Client: Which surface does my nanobody cover on this Streptomyces WXG100 family type VII secretion target?

Target: MGSYNFDAAQILSQQLTQLEWKLKWLAGVRAQQRRALLGDETSDNWSGPKRHAFEQEFQRGQMALEQLAASAQQTKREVDKATAQARLQG

Starting nanobody: QVQLQESGGGLVQAGGSLRLSCAASGTIFSDDLMGWYRQAPGKEREFVATINNGGDTIYADSVKGRFTISRDNAKNTVYLQMNSLKPEDTAVYYCAVWQYSGSSITDVTIYWGQGTQVTVSS

The two are predicted to dock like this:
């Protein structure tokens, strides 16, 4: 229990924060692109089954982003808690 | 509810510079992103740049190295410094806020400003 690397922990915590907001940004960009595609008046590729398949793949992607963000948030909470605990033992 | 007001657009010669401002009123949360989109006539609105509350940025490849986004959190204002402007940058520039609800990153509302025209002549 000799040494806690405070510098590495701070870098990791910041990198997890970076990942989280980039996932937020990507989820928003994907949502805007879905809105633009569904409004395409000149395309005849968007009918019944193909539109439903697109919606399923879109939602699968959004779920994956949500799960990655939740994992990053949880890991950051664990790192920050460990850092705070190490400071109290100093 | 968020309202956005852009300013700073205008006519400029190629190679010139402009600085856009966007003041936000209403509630802005620490997890909300602020940024810029643009739309040229006959084209889809395209992402330009975004900045988080901590000052970290993402740029579209087409503007990287020429445009700089910044944010004044005390004034809820975002800026876009546009250098080395090209005729291809001609567009209506829209300020945007991505407002997230709860803990979900996919539950996002996008607020738009009215837009400010940027025209780059050769």
């Amino acid at each position: 229990m000799g040494s806690y690397n405070f510098d590495a922990a701070q870098i990791l915590s910041q990198q997890l924060t970076q990942l989280e907001w980039k996932l937020k940004w990507l989820a928003g960009v994907r949502a805007q692109q879905r809105r633009a595609l569904l409004g395409d008046e000149t395309s005849d590729n968007w009918s019944g089954p193909k539109r439903h398949a697109f919606e399923q793949e879109f939602q699968r992607g959004q779920m994956a982003l949500e799960q990655l963000a939740a994992s990053a948030q949880q890991t950051k909470r664990e790192v920050d808690k460990a850092t705070a605990q190490a400071r109290l033992q100093g | 509810q968020v309202q956005l007001q852009e300013s700073g657009g205008g006519l400029v010669q190629a190679g010139g510079s402009l600085r856009l401002s966007c003041a936000a009123s209403g509630t802005i949360f620490s997890d909300d992103l602020m940024g810029w989109y643009r739309q040229a006539p006959g084209k889809e609105r395209e992402f330009v740049a975004t900045i988080n509350n901590g000052g970290d940025t993402i740029y579209a490849d087409s503007v990287k190295g020429r445009f700089t986004i910044s944010r004044d959190n005390a004034k809820n204002t975002v800026y876009l410094q546009m250098n080395s402007l090209k005729p291809e940058d001609t567009a209506v520039y829209y300020c945007a806020v991505w407002q997230y609800s709860g803990s979900s990153i996919t539950d996002v509302t996008i607020y738009w400003g009215q837009g400010t025209q940027v025209t780059v002549s050769s």

Consultant: It covers a helical face, with CDR2 over the target's Q18 and W21, framework and loop residues around W25, and CDR3 reaching across K24 and G28 to E66. All structures and binding changes here are computational predictions, not measurements. Numbering is sequential along each chain. Substitutions are always in the binder, and each variant is compared with the parent, the best design so far.

Client: What about D31I+I110L? D31 in CDR1 forms a salt bridge with target K24, and I110 in CDR3 rests against target Q32.

Consultant: Predicted binding is much weaker, with no reliable pose. Isoleucine cannot pair with a charge and leucine reshapes the packing, but neither can be blamed individually.

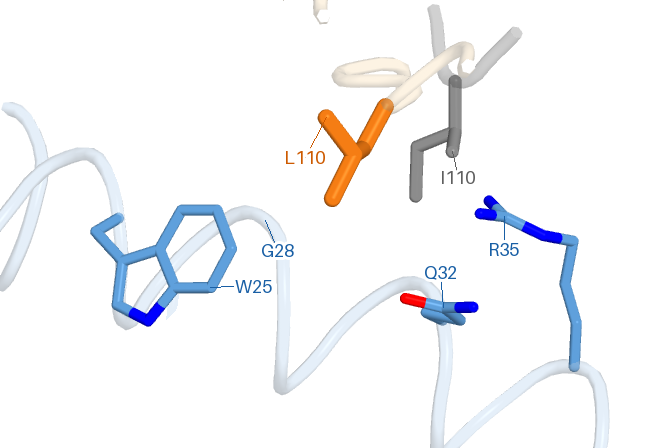
I110L is shown near target G28, Q32 and R35, with the old side chain gray, the new one orange and target residues blue. Each close-up shows one of several predicted models, with close polar atoms joined by dashes; the text follows the consensus of the predictions, so the two can differ.

Client: And W98L, in CDR3, where tryptophan lies on target G28?

Consultant: The calculation disfavors it, and the placement becomes uncertain. Glycine leaves a flat patch on a helix, which an aromatic ring probably covers better than branched leucine.

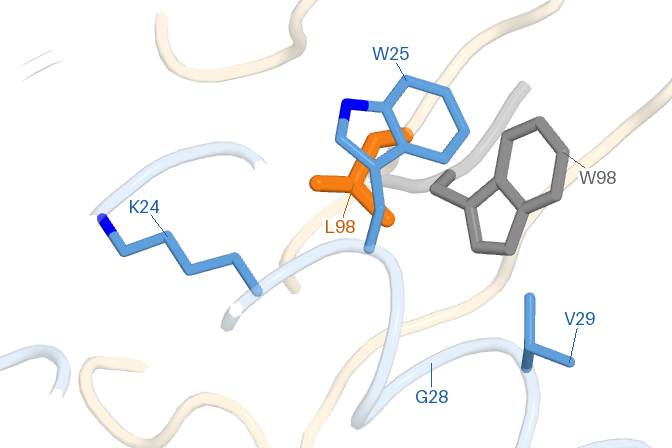
W98L is shown with target K24, W25, G28 and V29.

Client: What does S103R+S104P do in CDR3? S103 has no consistent contact, while S104 hydrogen-bonds to target E66.

Consultant: The modelled interface deteriorates. R103 forms a salt bridge with E66, and P104 touches target Q62, M63 and E66, but the binder shifts. Its I105 gains a backbone hydrogen bond to target Q62, and D107 pairs with target R35. Meanwhile, binder T50 trades target W25 for W21, and D56 loses target Q18 and W21. The gains apparently fail to repay the lost contacts.

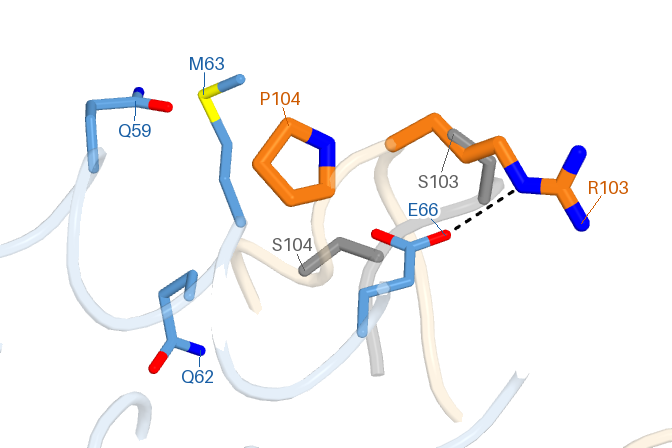
S103R+S104P is shown near target Q62, M63 and E66, with the old binder laid onto the new pose.

Client: How about D56S+I105Y? D56 in CDR2 hydrogen-bonds to target Q18 and touches W21. I105 in CDR3 nestles among target L23, K24, A27, L65, E66 and A69, its backbone bonding to E66.

Consultant: This is expected to be a far weaker binder, without a dependable pose. Tyrosine may overfill the pocket between the helices, and serine offers W21 little surface, but the effects cannot be separated.

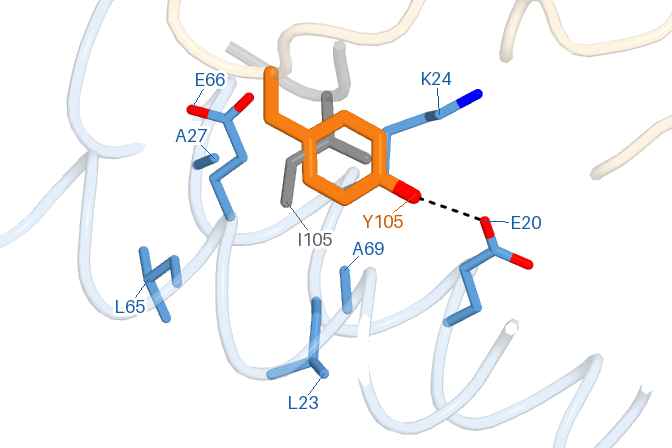
I105Y is shown among target L23, K24, A27, L65, E66 and A69.

Client: Consider L33W+G102P. L33 in CDR1 leans on target W25, and G102 in CDR3 has no stable contact.

Consultant: The pair is predicted to diminish binding sharply, and no clear pose emerges. Tryptophan could crowd W25, or proline could deny the loop a shape that glycine allows.

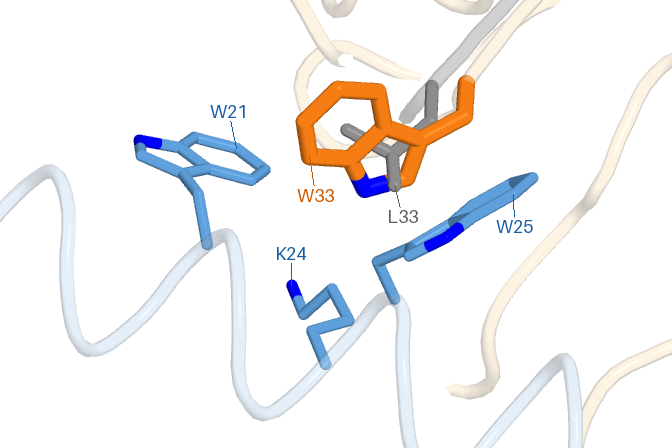
L33W is shown beside target W21, K24 and W25.

Client: What about T106F? This CDR3 threonine touches target Q62 and hydrogen-bonds to E66 through both backbone and side chain.

Consultant: It is strongly disfavored by the calculation, which finds no convincing placement. Phenylalanine removes the hydroxyl and adds bulk, probably disrupting the close approach to E66.

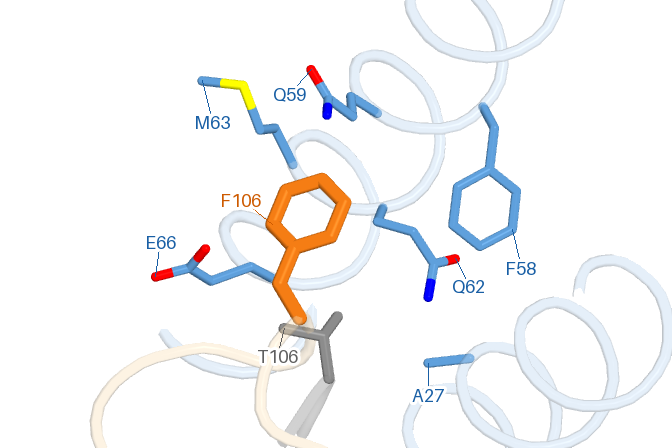
T106F is shown near target Q62, M63 and E66.

Client: And L33F+I105M, replacing the leucine on target W25 and the isoleucine between the helices?

Consultant: The modelled interface deteriorates severely, leaving the pose unresolved. Both replacements are hydrophobic, which suggests that shape matters at one or both sites.

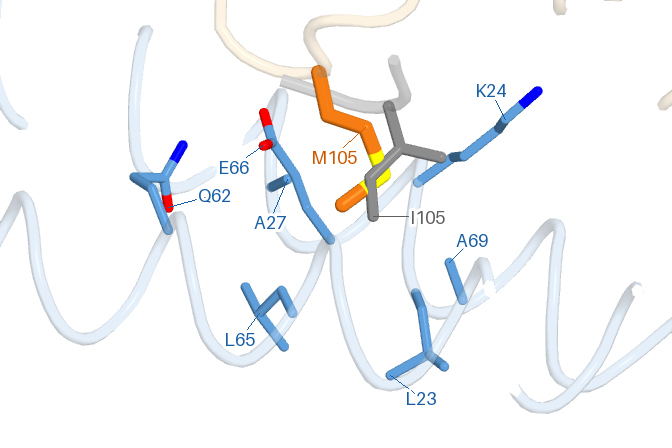
I105M is shown with target L23, K24, A27, L65 and A69.

Client: What happens with D56R, reversing the charge that sits against target Q18 and W21?

Consultant: Predicted binding is weaker, and there is no trustworthy pose to explain it. Perhaps a long, flexible, charged side chain settles poorly on this patch.

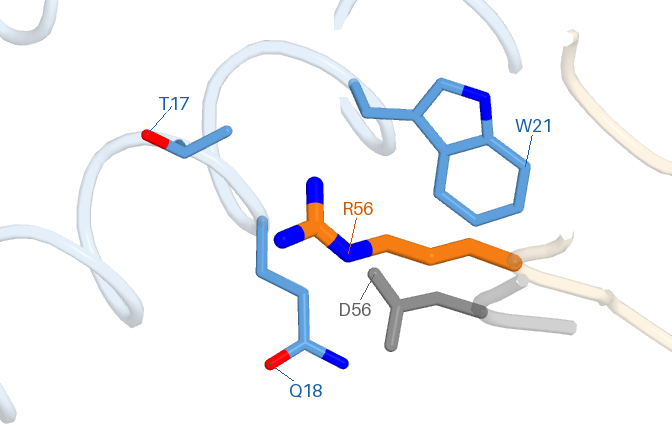
D56R is shown beside target T17, Q18 and W21.

Client: How does S103H+I105Y fare? It changes a serine with no regular partner and the isoleucine in the pocket by target L23 and L65.

Consultant: Expected binding falls steeply, with no settled pose. Tyrosine at 105 recurs with a different partner, making pocket crowding a plausible cause, though it is not isolated.

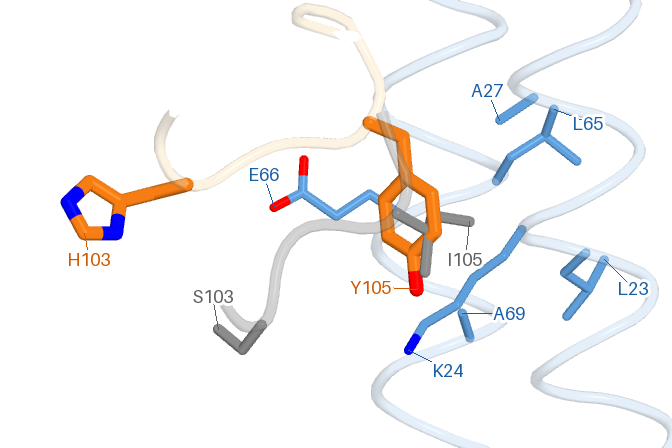
S103H+I105Y is shown near target L23, A27, L65 and E66.

Client: And I58E+T106F? I58 in CDR2 lies against target W21 and W25, while T106 bonds to target E66.

Consultant: The calculation heavily disfavors it and cannot place the binder reliably. T106F alone is already predicted to be very damaging, so the cost of putting a charge against the tryptophans remains unknown.

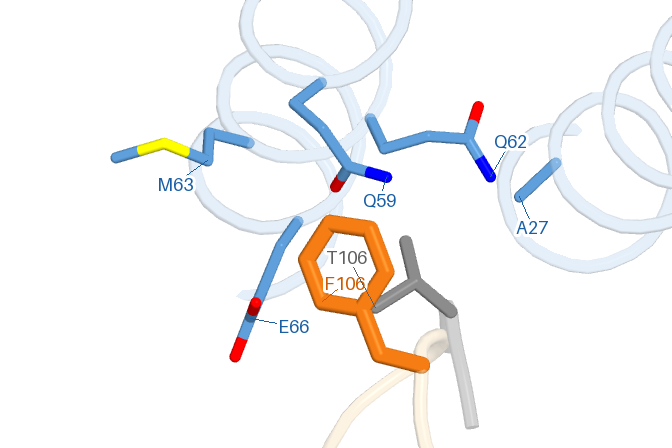
T106F is shown with target A27, Q62, M63 and E66.

Client: What about D56F, in place of the aspartate that bonds to target Q18 and touches W21?

Consultant: It is predicted to boost binding, and becomes the parent. F56 packs against target Q18, W21 and K22, although the hydrogen bond goes and binder I58 loses touch with W21. A broad ring against tryptophan and lysine's hydrocarbon stem seems worth more than that polar contact.

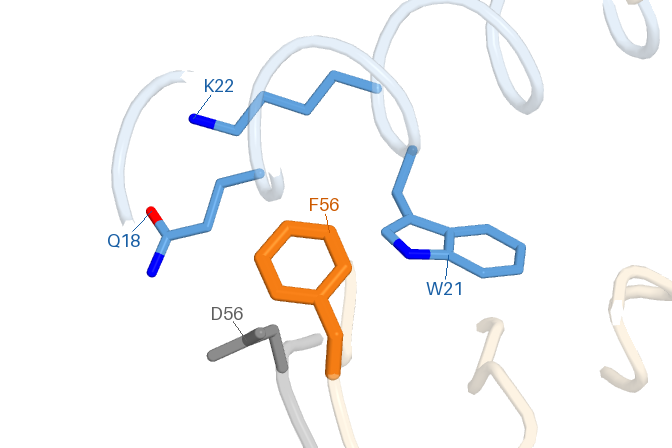
D56F is shown against target Q18, W21 and K22.

Client: How about D31S+I110T? In this parent, D31 has a backbone hydrogen bond and a salt bridge to target K24, and I110 contacts target Q32.

Consultant: The modelled interface improves, so both substitutions carry forward. S31 keeps the backbone bond, while T110 only grazes target R35. The salt bridge appears dispensable. Small polar residues may suit these spots, but the contacts do not explain the gain or show which substitution supplies it.

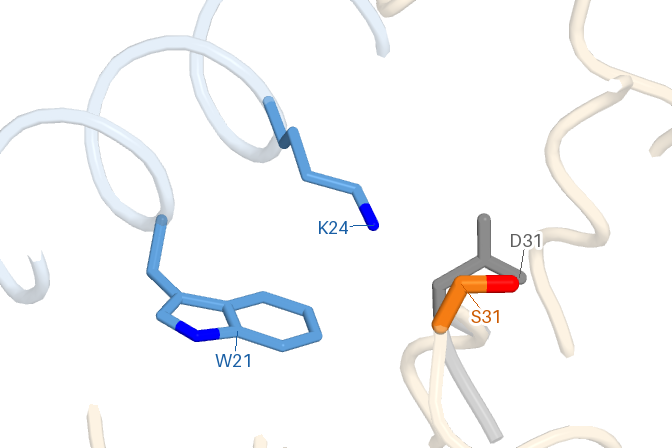
D31S is shown near target W21 and K24.

Client: And T106Y, where threonine rests on target Q62 and E66 and hydrogen-bonds to E66?

Consultant: Predicted binding is far weaker, with no credible pose. Tyrosine has a hydroxyl, but holds it much farther out. As with phenylalanine, the ring is probably too large here.

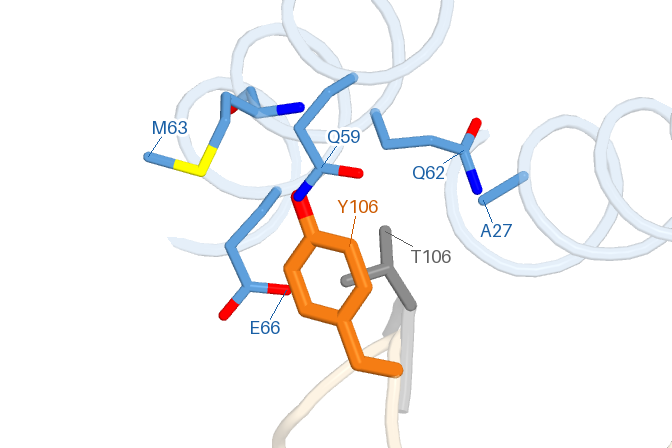
T106Y is shown near target Q62, M63 and E66.

Client: What does F56T do, replacing the ring on target Q18, W21 and K22?

Consultant: It is predicted to diminish binding greatly. T56 merely brushes Q18 and loses W21 and K22, supporting the idea that this position benefits from a broad packing surface.

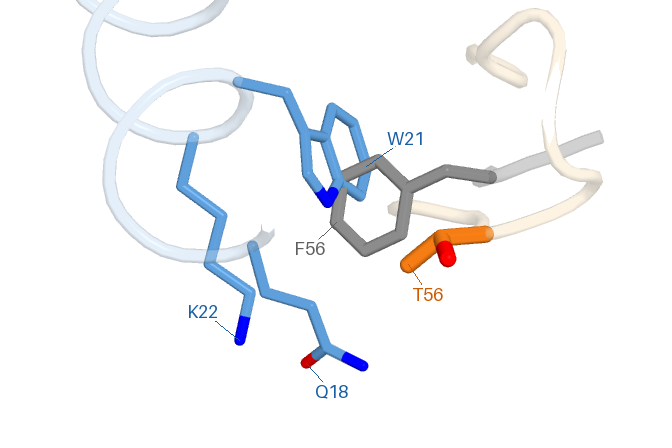
F56T is shown with target Q18, W21 and K22.

Client: How about I58L+W98F? I58 now touches target K22 and W25, and W98 covers target G28.

Consultant: This variant is expected to be a stronger binder and becomes the parent. L58 keeps the same partners, while F98 touches both G28 and V29. Binder I105 regains target A27 and V108 reaches G28, although F56 loses target Q18. A smaller ring that stays flat, unlike leucine at 98, may let CDR3 settle closer, but L58 could also contribute.

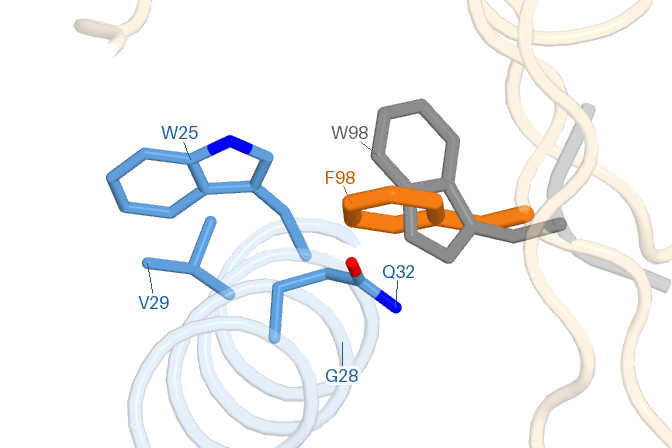
W98F is shown beside target W25, G28, V29 and Q32.

Client: And Q99H+S104Y in CDR3? Q99 has no persistent contact, and S104 hydrogen-bonds to target E66.

Consultant: The modelled interface deteriorates markedly, and the pose is uncertain. Tyrosine may be unable to reproduce serine's short bond to E66, or histidine may disturb the loop.

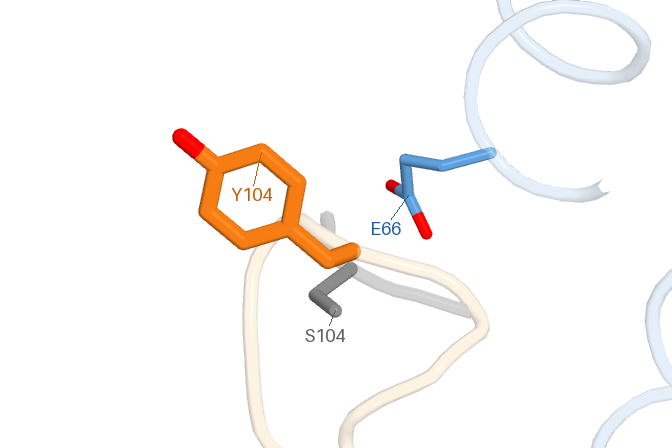
S104Y is shown beside target E66.

Client: Which design comes out best overall?

Consultant: The one carrying D31S+D56F+I58L+W98F+I110T. Its predicted binding is far stronger than at the start, with a confidently modelled interface.

Final nanobody: QVQLQESGGGLVQAGGSLRLSCAASGTIFSSDLMGWYRQAPGKEREFVATINNGGFTLYADSVKGRFTISRDNAKNTVYLQMNSLKPEDTAVYYCAVFQYSGSSITDVTTYWGQGTQVTVSS

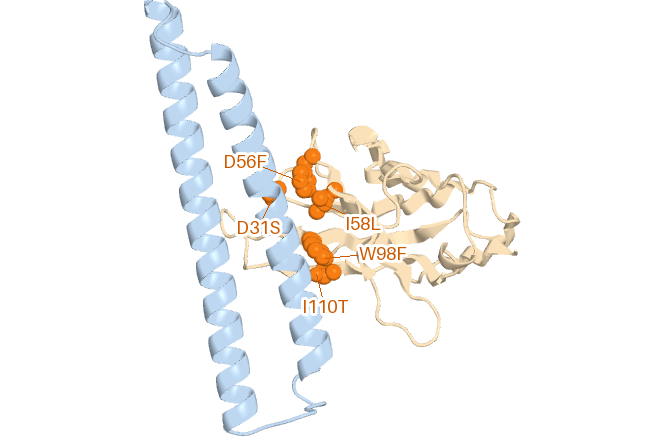
The final complex shows the target in pale blue, the binder in pale orange and the changed side chains as orange spheres.

Client: So what does this target want from a binder?

Consultant: The predictions favor close-fitting hydrophobic cover over target W21, K22 and W25. Binder F56 supplies an aromatic ring, supported by L33, L58, F47, T50 and N52. An aromatic at 98 suits the flat patch at target G28, with phenylalanine also reaching V29.

They also favor keeping binder I105 between the helices, with the small hydroxyl residues S104 and T106 bonding to target E66. Binder S31 and Y100 hydrogen-bond at target K24, and in the final model T110 and W112 do so at target Q32.

The calculation argues against rings at 106, leucine at 98, and threonine or arginine at 56. Replacing 33, 104 or 105 also looks risky, though that evidence comes only from paired substitutions. A new salt bridge is no assurance of stronger predicted binding when it comes with lost contacts elsewhere.